The target is the McbB family protein from Enterococcus faecalis.

Target sequence: MYKVNPFIWHDLSEKETFFQTKLSSIIITNKNLVRMLKDLEKNEVINFEESLLSNYFRSNMINNVLVFLEENKLIKKLDIENNKVNEVLVYTDDSEFSELFDYVFSEKFTISHQSSISHLESKNMDGKLLIVFLKAFNFKEYENIVNIAKEKNVVIKIIFSYNHHIYFSSFYKR

Starting minibinder: QFEYTPKGIEALILLLEISFLIDGNPGEPSDNEYFLYYNEEEEAYEAERVYTDEDGETRTELLFRLR

Predicted starting complex, target first:
Amino acid sequence: MYKVNPFIWHDLSEKETFFQTKLSSIIITNKNLVRMLKDLEKNEVINFEESLLSNYFRSNMINNVLVFLEENKLIKKLDIENNKVNEVLVYTDDSEFSELFDYVFSEKFTISHQSSISHLESKNMDGKLLIVFLKAFNFKEYENIVNIAKEKNVVIKIIFSYNHHIYFSSFYKR
Amino acid sequence: QFEYTPKGIEALILLLEISFLIDGNPGEPSDNEYFLYYNEEEEAYEAERVYTDEDGETRTELLFRLR
Repeated sequence: MYKVNPFIWHDLSEKETFFQTKLSSIIITNKNLVRMLKDLEKNEVINFEESLLSNYFRSNMINNVLVFLEENKLIKKLDIENNKVNEVLVYTDDSEFSELFDYVFSEKFTISHQSSISHLESKNMDGKLLIVFLKAFNFKEYENIVNIAKEKNVVIKIIFSYNHHIYFSSFYKR
Repeated sequence: QFEYTPKGIEALILLLEISFLIDGNPGEPSDNEYFLYYNEEEEAYEAERVYTDEDGETRTELLFRLR
């Protein structure tokens, strides 16, 4: 997935179009590339998948076009690591959250509910995500959970209720 | 304390869906944090995203207001 950096453009002639970003300027003569960039601006496109370029270029040209656009600061590759997680372990002190999580995500993930965080010490956690929801936040329990996740080298997200708010942590590892 | 009212549950479901969509593949690190609360003045549940922008500045974005 790629981000479109803000740019302006001016036609210099029937064959040449000037493009300007904050950091870069370039003259482009390729008609399909000019058409694509004008379409992105006209439609206010913020993000796109590389498959969008198949509307303008043959498949063997797409990577070269993406490299060119990145080098000239017209787009930026979003860093999406291709580590797909299919299995999610859920630990919570609240059965209502367990039901909500299943409702939202049961078709996307294989979900396994954990009754005890200490049992995770004996499990293989490789390639899995740990989701923790604490309705009754306790800092000692929080520290214990974080230490287990660090020892197991597992990606964790902690969600907790505190002072009339629900907080969602970032995804983090180590 | 956050209450499991019908609207509170709807807001939590929406934030679960949105936060996983924004974060992308859950096996990837992200710096997004989220807060869900009831705004008494607006009489609505609100969710905010907190992140670090390209300049290293902390930004807050309102994701939704649910009545």

All structures and outcomes here are computed, not measured, and reflect the predicted binding interface.

The first candidate makes the mutations S19Y+D31T in the binder. S19, in its first helix, lies against target F168, while D31, in a loop, only grazes target S170. The modelled interface deteriorates sharply. Y19 reaches target K157 and F168 and hydrogen bonds to the backbone of target S169, but binder D23 loses its salt bridge to K157, and binder F20 and D23 leave target F171. The bulky ring may crowd its neighbours, though D31T could share the blame.

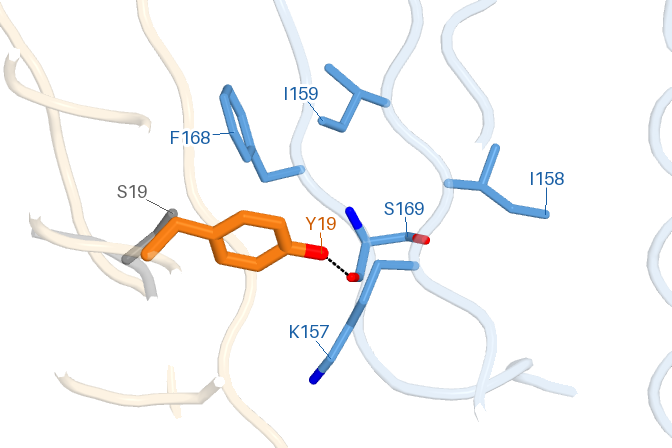
S19Y, with the old side chain in gray, the new one in orange and target residues, including K157, F168 and S169, in blue. In every panel, a dashed line is a polar contact in that particular model; the text goes by what most predictions agree on, which may be fewer bonds.

Again from the starting design, S19T adds a methyl group to the serine that touches target F168. This candidate underperforms badly in silico. No reliable bound arrangement emerges, so there are no contacts to explain the result.

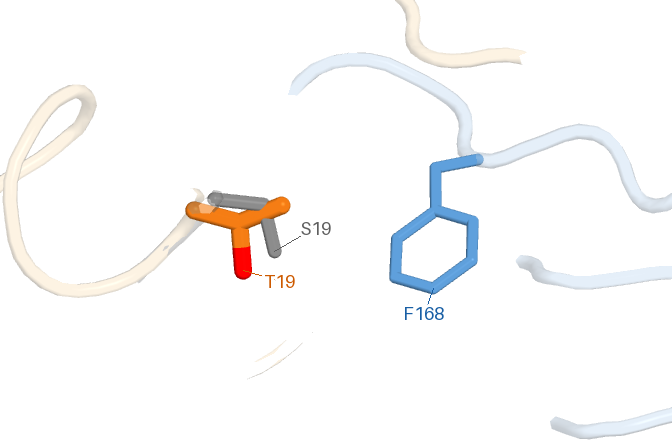
S19T laid onto the starting pose, beside target F168.

T52I alters a residue in the binder's second strand that has no consistent contact with the target. The mutation is predicted to be tolerated, with no clear gain, and the starting design remains the running best. Isoleucine also stays out of contact, which probably explains why it matters so little.

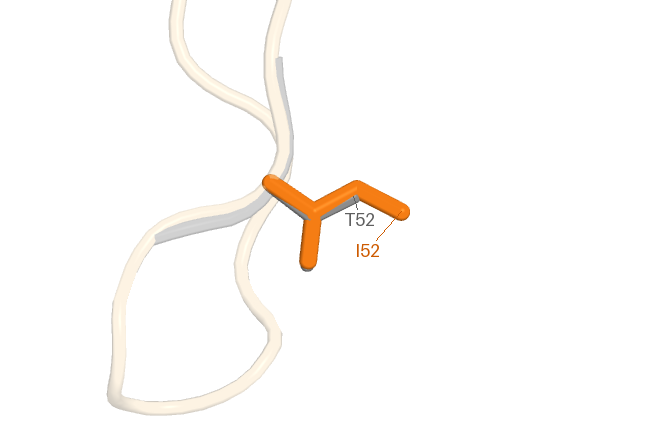
T52I, with no target residue near enough to be drawn.

N25D+P26K changes a binder loop. N25 hydrogen bonds to the backbone of target N83 and rests on target K84, while P26 sits against target F109, L129 and F171. The pair is predicted to destabilize the complex greatly, and the binder cannot be placed with confidence. Trading a rigid, nonpolar proline for a flexible, charged lysine plausibly suits this hydrophobic patch poorly, but N25D may also contribute.

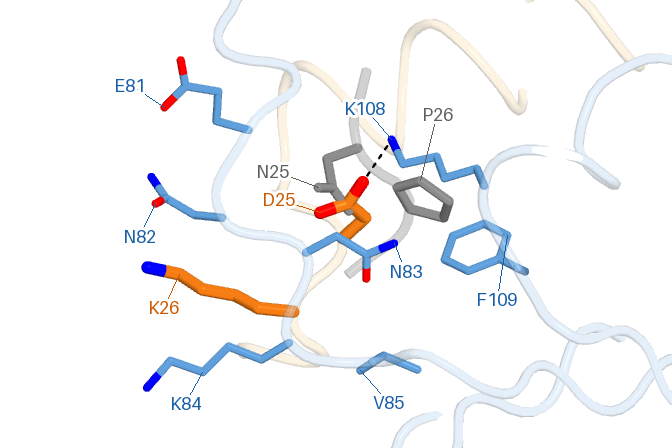
N25D+P26K, with target residues including N83, K84, K108 and F109.

I9K puts a positive charge in the first helix, where isoleucine touches target L100. The modelled interface improves, and this candidate becomes the running best. K9 lies along target E96 and forms a salt bridge with it. The likely lesson is that a position beside a hydrophobic patch can do better by reaching a nearby charge, a task that suits lysine's long side chain.

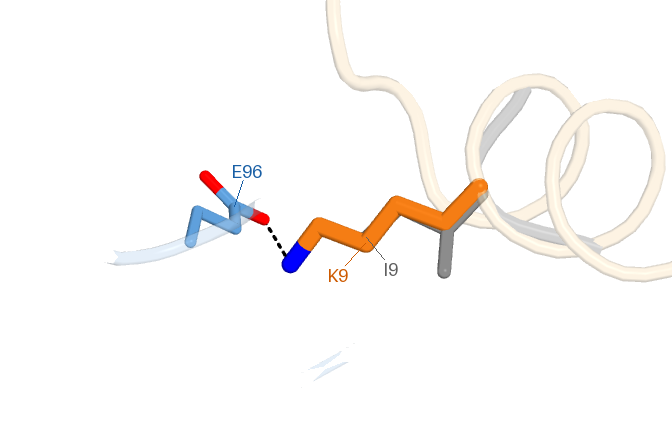
I9K beside target E96.

With K9 carried forward, L16A+I18V shortens two side chains of the same helix. L16 contacts target F97, F105 and F168, and I18 contacts target I8, F18 and Q20. The combination is predicted to be severely damaging. It yields no trustworthy pose, but alanine would be expected to leave a cavity among the aromatic rings around binder position 16. The share due to I18V cannot be separated.

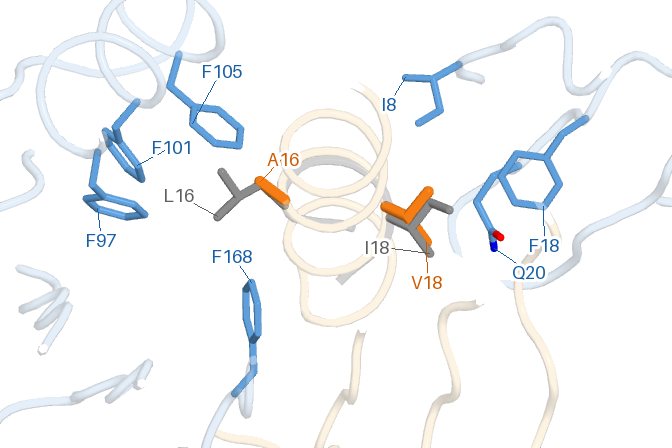
L16A+I18V among target I8, F18, Q20, F97, F105 and F168.

L12W enlarges a helix residue that rests against target I166 and F168. It underperforms the running best in silico. W12 keeps both partners and adds target F97, L100 and F133, yet binder L16 loses target F97 and binder S19 loses target F168. Tryptophan seems to win its contacts at its neighbours' expense: touching more residues need not mean fitting better.

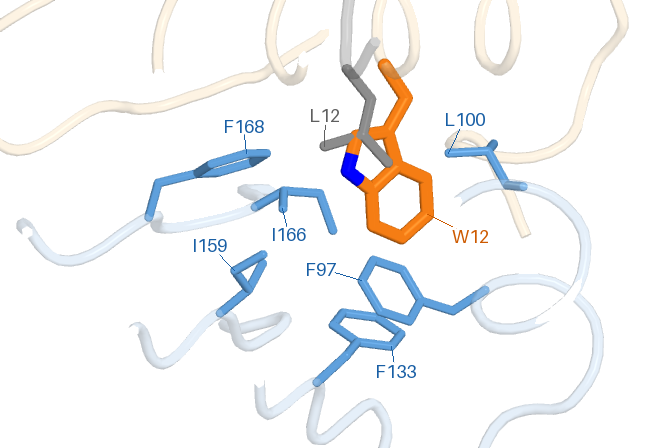
L12W with target F97, L100, F133, I166 and F168.

In E10G+L66A, the binder's helical E10 starts out packed against and hydrogen bonded to target H10, while L66, in the third strand, just brushes target H10, D11 and L12. The modelled interface deteriorates greatly. G10 holds no stable contact, A66 skims target E44, and the binder shifts, separating its Y4 from target D94 and E96. The lost hydrogen bond and glycine's weak helix preference are plausible causes, although L66A may matter too.

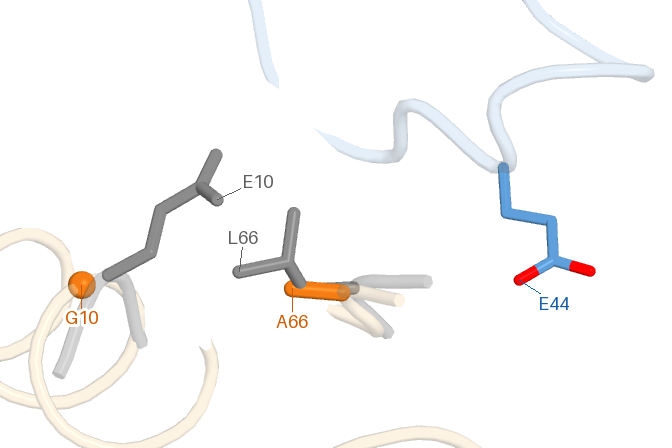
E10G+L66A, shown with target E44.

S19T now appears on the design carrying K9, where the serine still touches target F168. Here it is predicted to be tolerated, and the running best is unchanged. T19 keeps the F168 contact, binder L21 gains target F105, and binder D23 switches its salt bridge from target K157 to K76. These contacts do not explain the contrast with the earlier S19T candidate, which may reflect sequence context or uncertainty in the prediction.

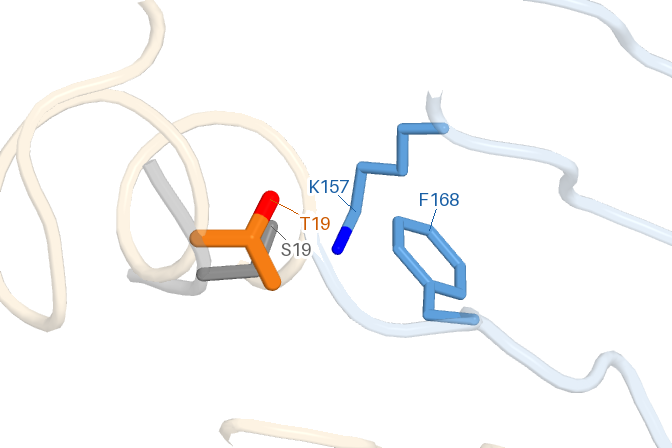
S19T beside target K157 and F168.

E17M+E33I replaces two binder glutamates with hydrophobic residues. E17, in the helix, touches target I8 and V104; E33, in the first strand, lies against target Y167 and hydrogen bonds to it. The pair is predicted to destabilize the complex. M17 keeps the same partners, whereas I33 gives up Y167 and only grazes target F168. Isoleucine's side chain cannot hydrogen bond, making position 33 the likelier cause, though neither mutation is tested alone.

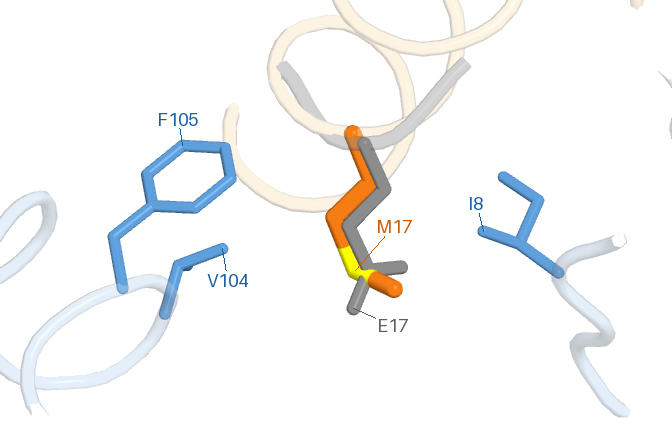
E17M with target I8, V104 and F105.

L12A trims the binder leucine that contacts target I166 and F168. This candidate underperforms by a wide margin in silico. A12 scarcely reaches target F133, and the binder moves: its I13 gains target F97 and F101, while its Y4 loses target D94 and E96. Together with L12W, this suggests a site that selects for size, with alanine too small and tryptophan too large.

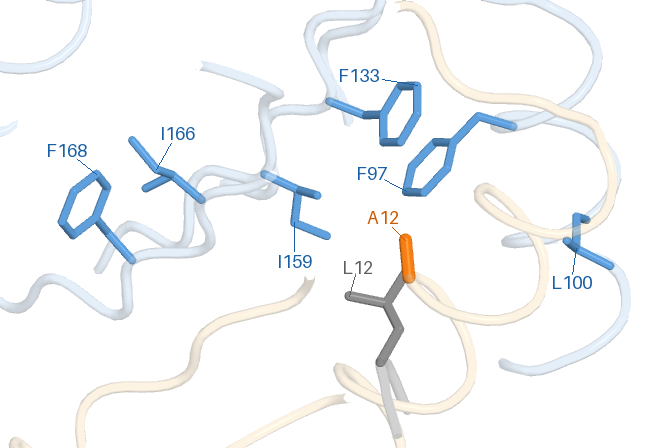
L12A with target residues including F133, I166 and F168.

D31N+Y34H pairs a loop mutation with one in the first strand. D31 lightly touches target S170, while Y34 lies against target F168 and shares a backbone hydrogen bond with it. The pair is predicted to stabilize the complex greatly, and both mutations join I9K in the running best. H34 keeps both interactions, and N31 has no lasting contact. Elsewhere, binder L21 gains target F105 and K108 and binder S30 gains target F171, although some contacts go, including the salt bridge from binder D23 to target K157. A smaller ring or an uncharged loop residue may let the binder settle better, but neither mutation can take sole credit.

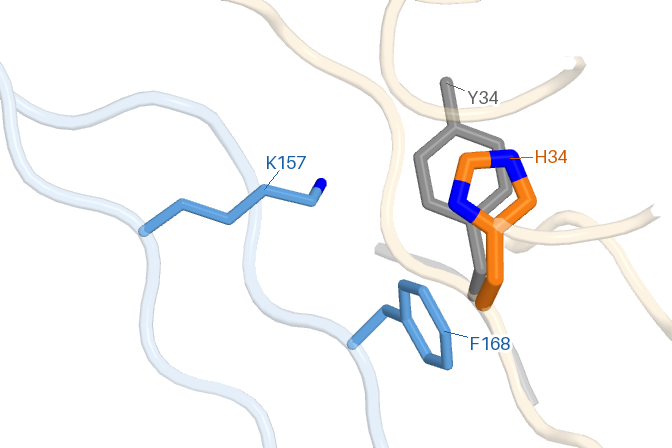
Y34H beside target K157 and F168.

On this new running best, K9E reverses the charge of the lysine that pairs with target E96. The mutation is predicted to be highly damaging, and no dependable pose is found. Repulsion between the two glutamates is the natural inference, and it fits the whole series at binder position 9: positive lysine is favored over both neutral isoleucine and negative glutamate.

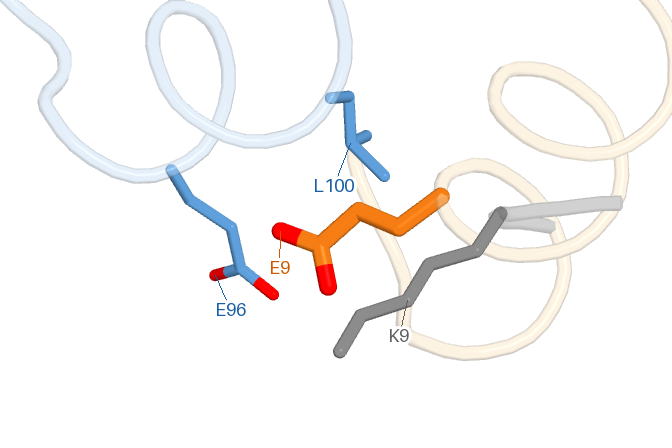
K9E laid onto the earlier pose, with target E96 and L100.

N31T+H34Y places threonine at a binder loop position lacking consistent contact and restores tyrosine where histidine meets target F168. The modelled interface deteriorates steeply. T31 makes no lasting contact, and Y34 keeps the backbone hydrogen bond but no longer packs against F168. The pose shifts, with binder I13 losing target Y103 and binder F20 losing target I131. This is consistent with a preference for histidine, but position 31 again changes alongside it, so the cause stays open.

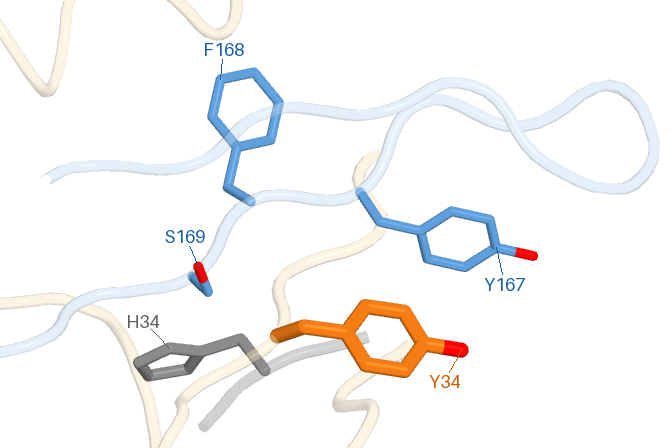
H34Y with target Y167, F168 and S169.

F35Y adds a hydroxyl to a ring in the binder's first strand that rests on target Y167. In silico it performs about level with the running best and is not carried forward. Y35 retains Y167 and also touches target H165. Presumably the aromatic ring common to both residues does the useful work.

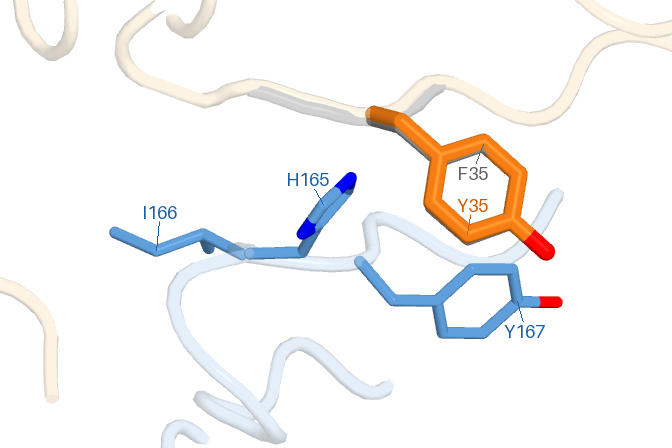
F35Y with target H165, I166 and Y167.

The best design overall carries I9K+D31N+Y34H. It far outperforms the starting design in silico, and its interface is predicted with confidence.

Final sequence: QFEYTPKGKEALILLLEISFLIDGNPGEPSNNEHFLYYNEEEEAYEAERVYTDEDGETRTELLFRLR

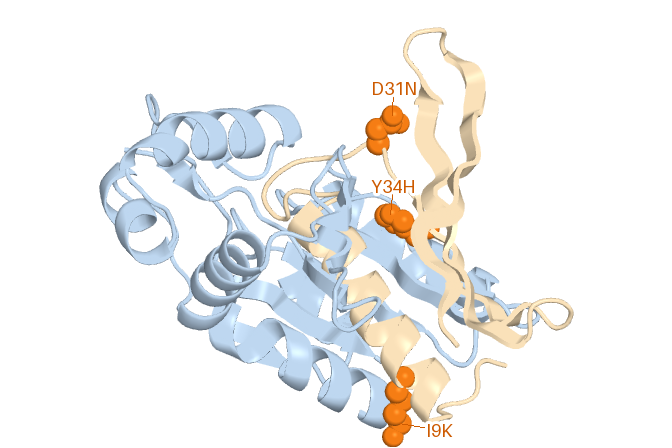
The whole final complex, with the target in pale blue, the binder in pale orange and the side chains changed by I9K+D31N+Y34H as orange spheres.

The predictions favor a binder that covers this target's hydrophobic, largely aromatic surface with a helix and pairs a strand with its backbone. On the helix, binder L12, I13, L15, L16, F20 and L21 supply nonpolar side chains to a surface that includes target F97, L100, F101, F105 and F168. Leucine is the best size tried at position 12, and keeping L16 and I18 is favored over shortening both. Position 19 appears safest as a small serine. Beside this patch, the models prefer lysine at binder position 9, facing target E96, while binder Y4 hydrogen bonds to target D94.

Along the strand and the loop before it, binder L36, H34 and S30 make backbone hydrogen bonds to target I166, F168 and F171, respectively. The favored side chains here are N31 and H34 together, a hydrogen-bonding glutamate at 33 and an aromatic ring at 35, the last two facing target Y167. The predictions argue against a negative charge at binder position 9 and a much larger or smaller residue at 12. Less certainly, since the evidence comes from paired mutations, they also discourage a bulky ring at 19, glycine at 10, a nonpolar residue at 33 and charges in place of N25 and P26.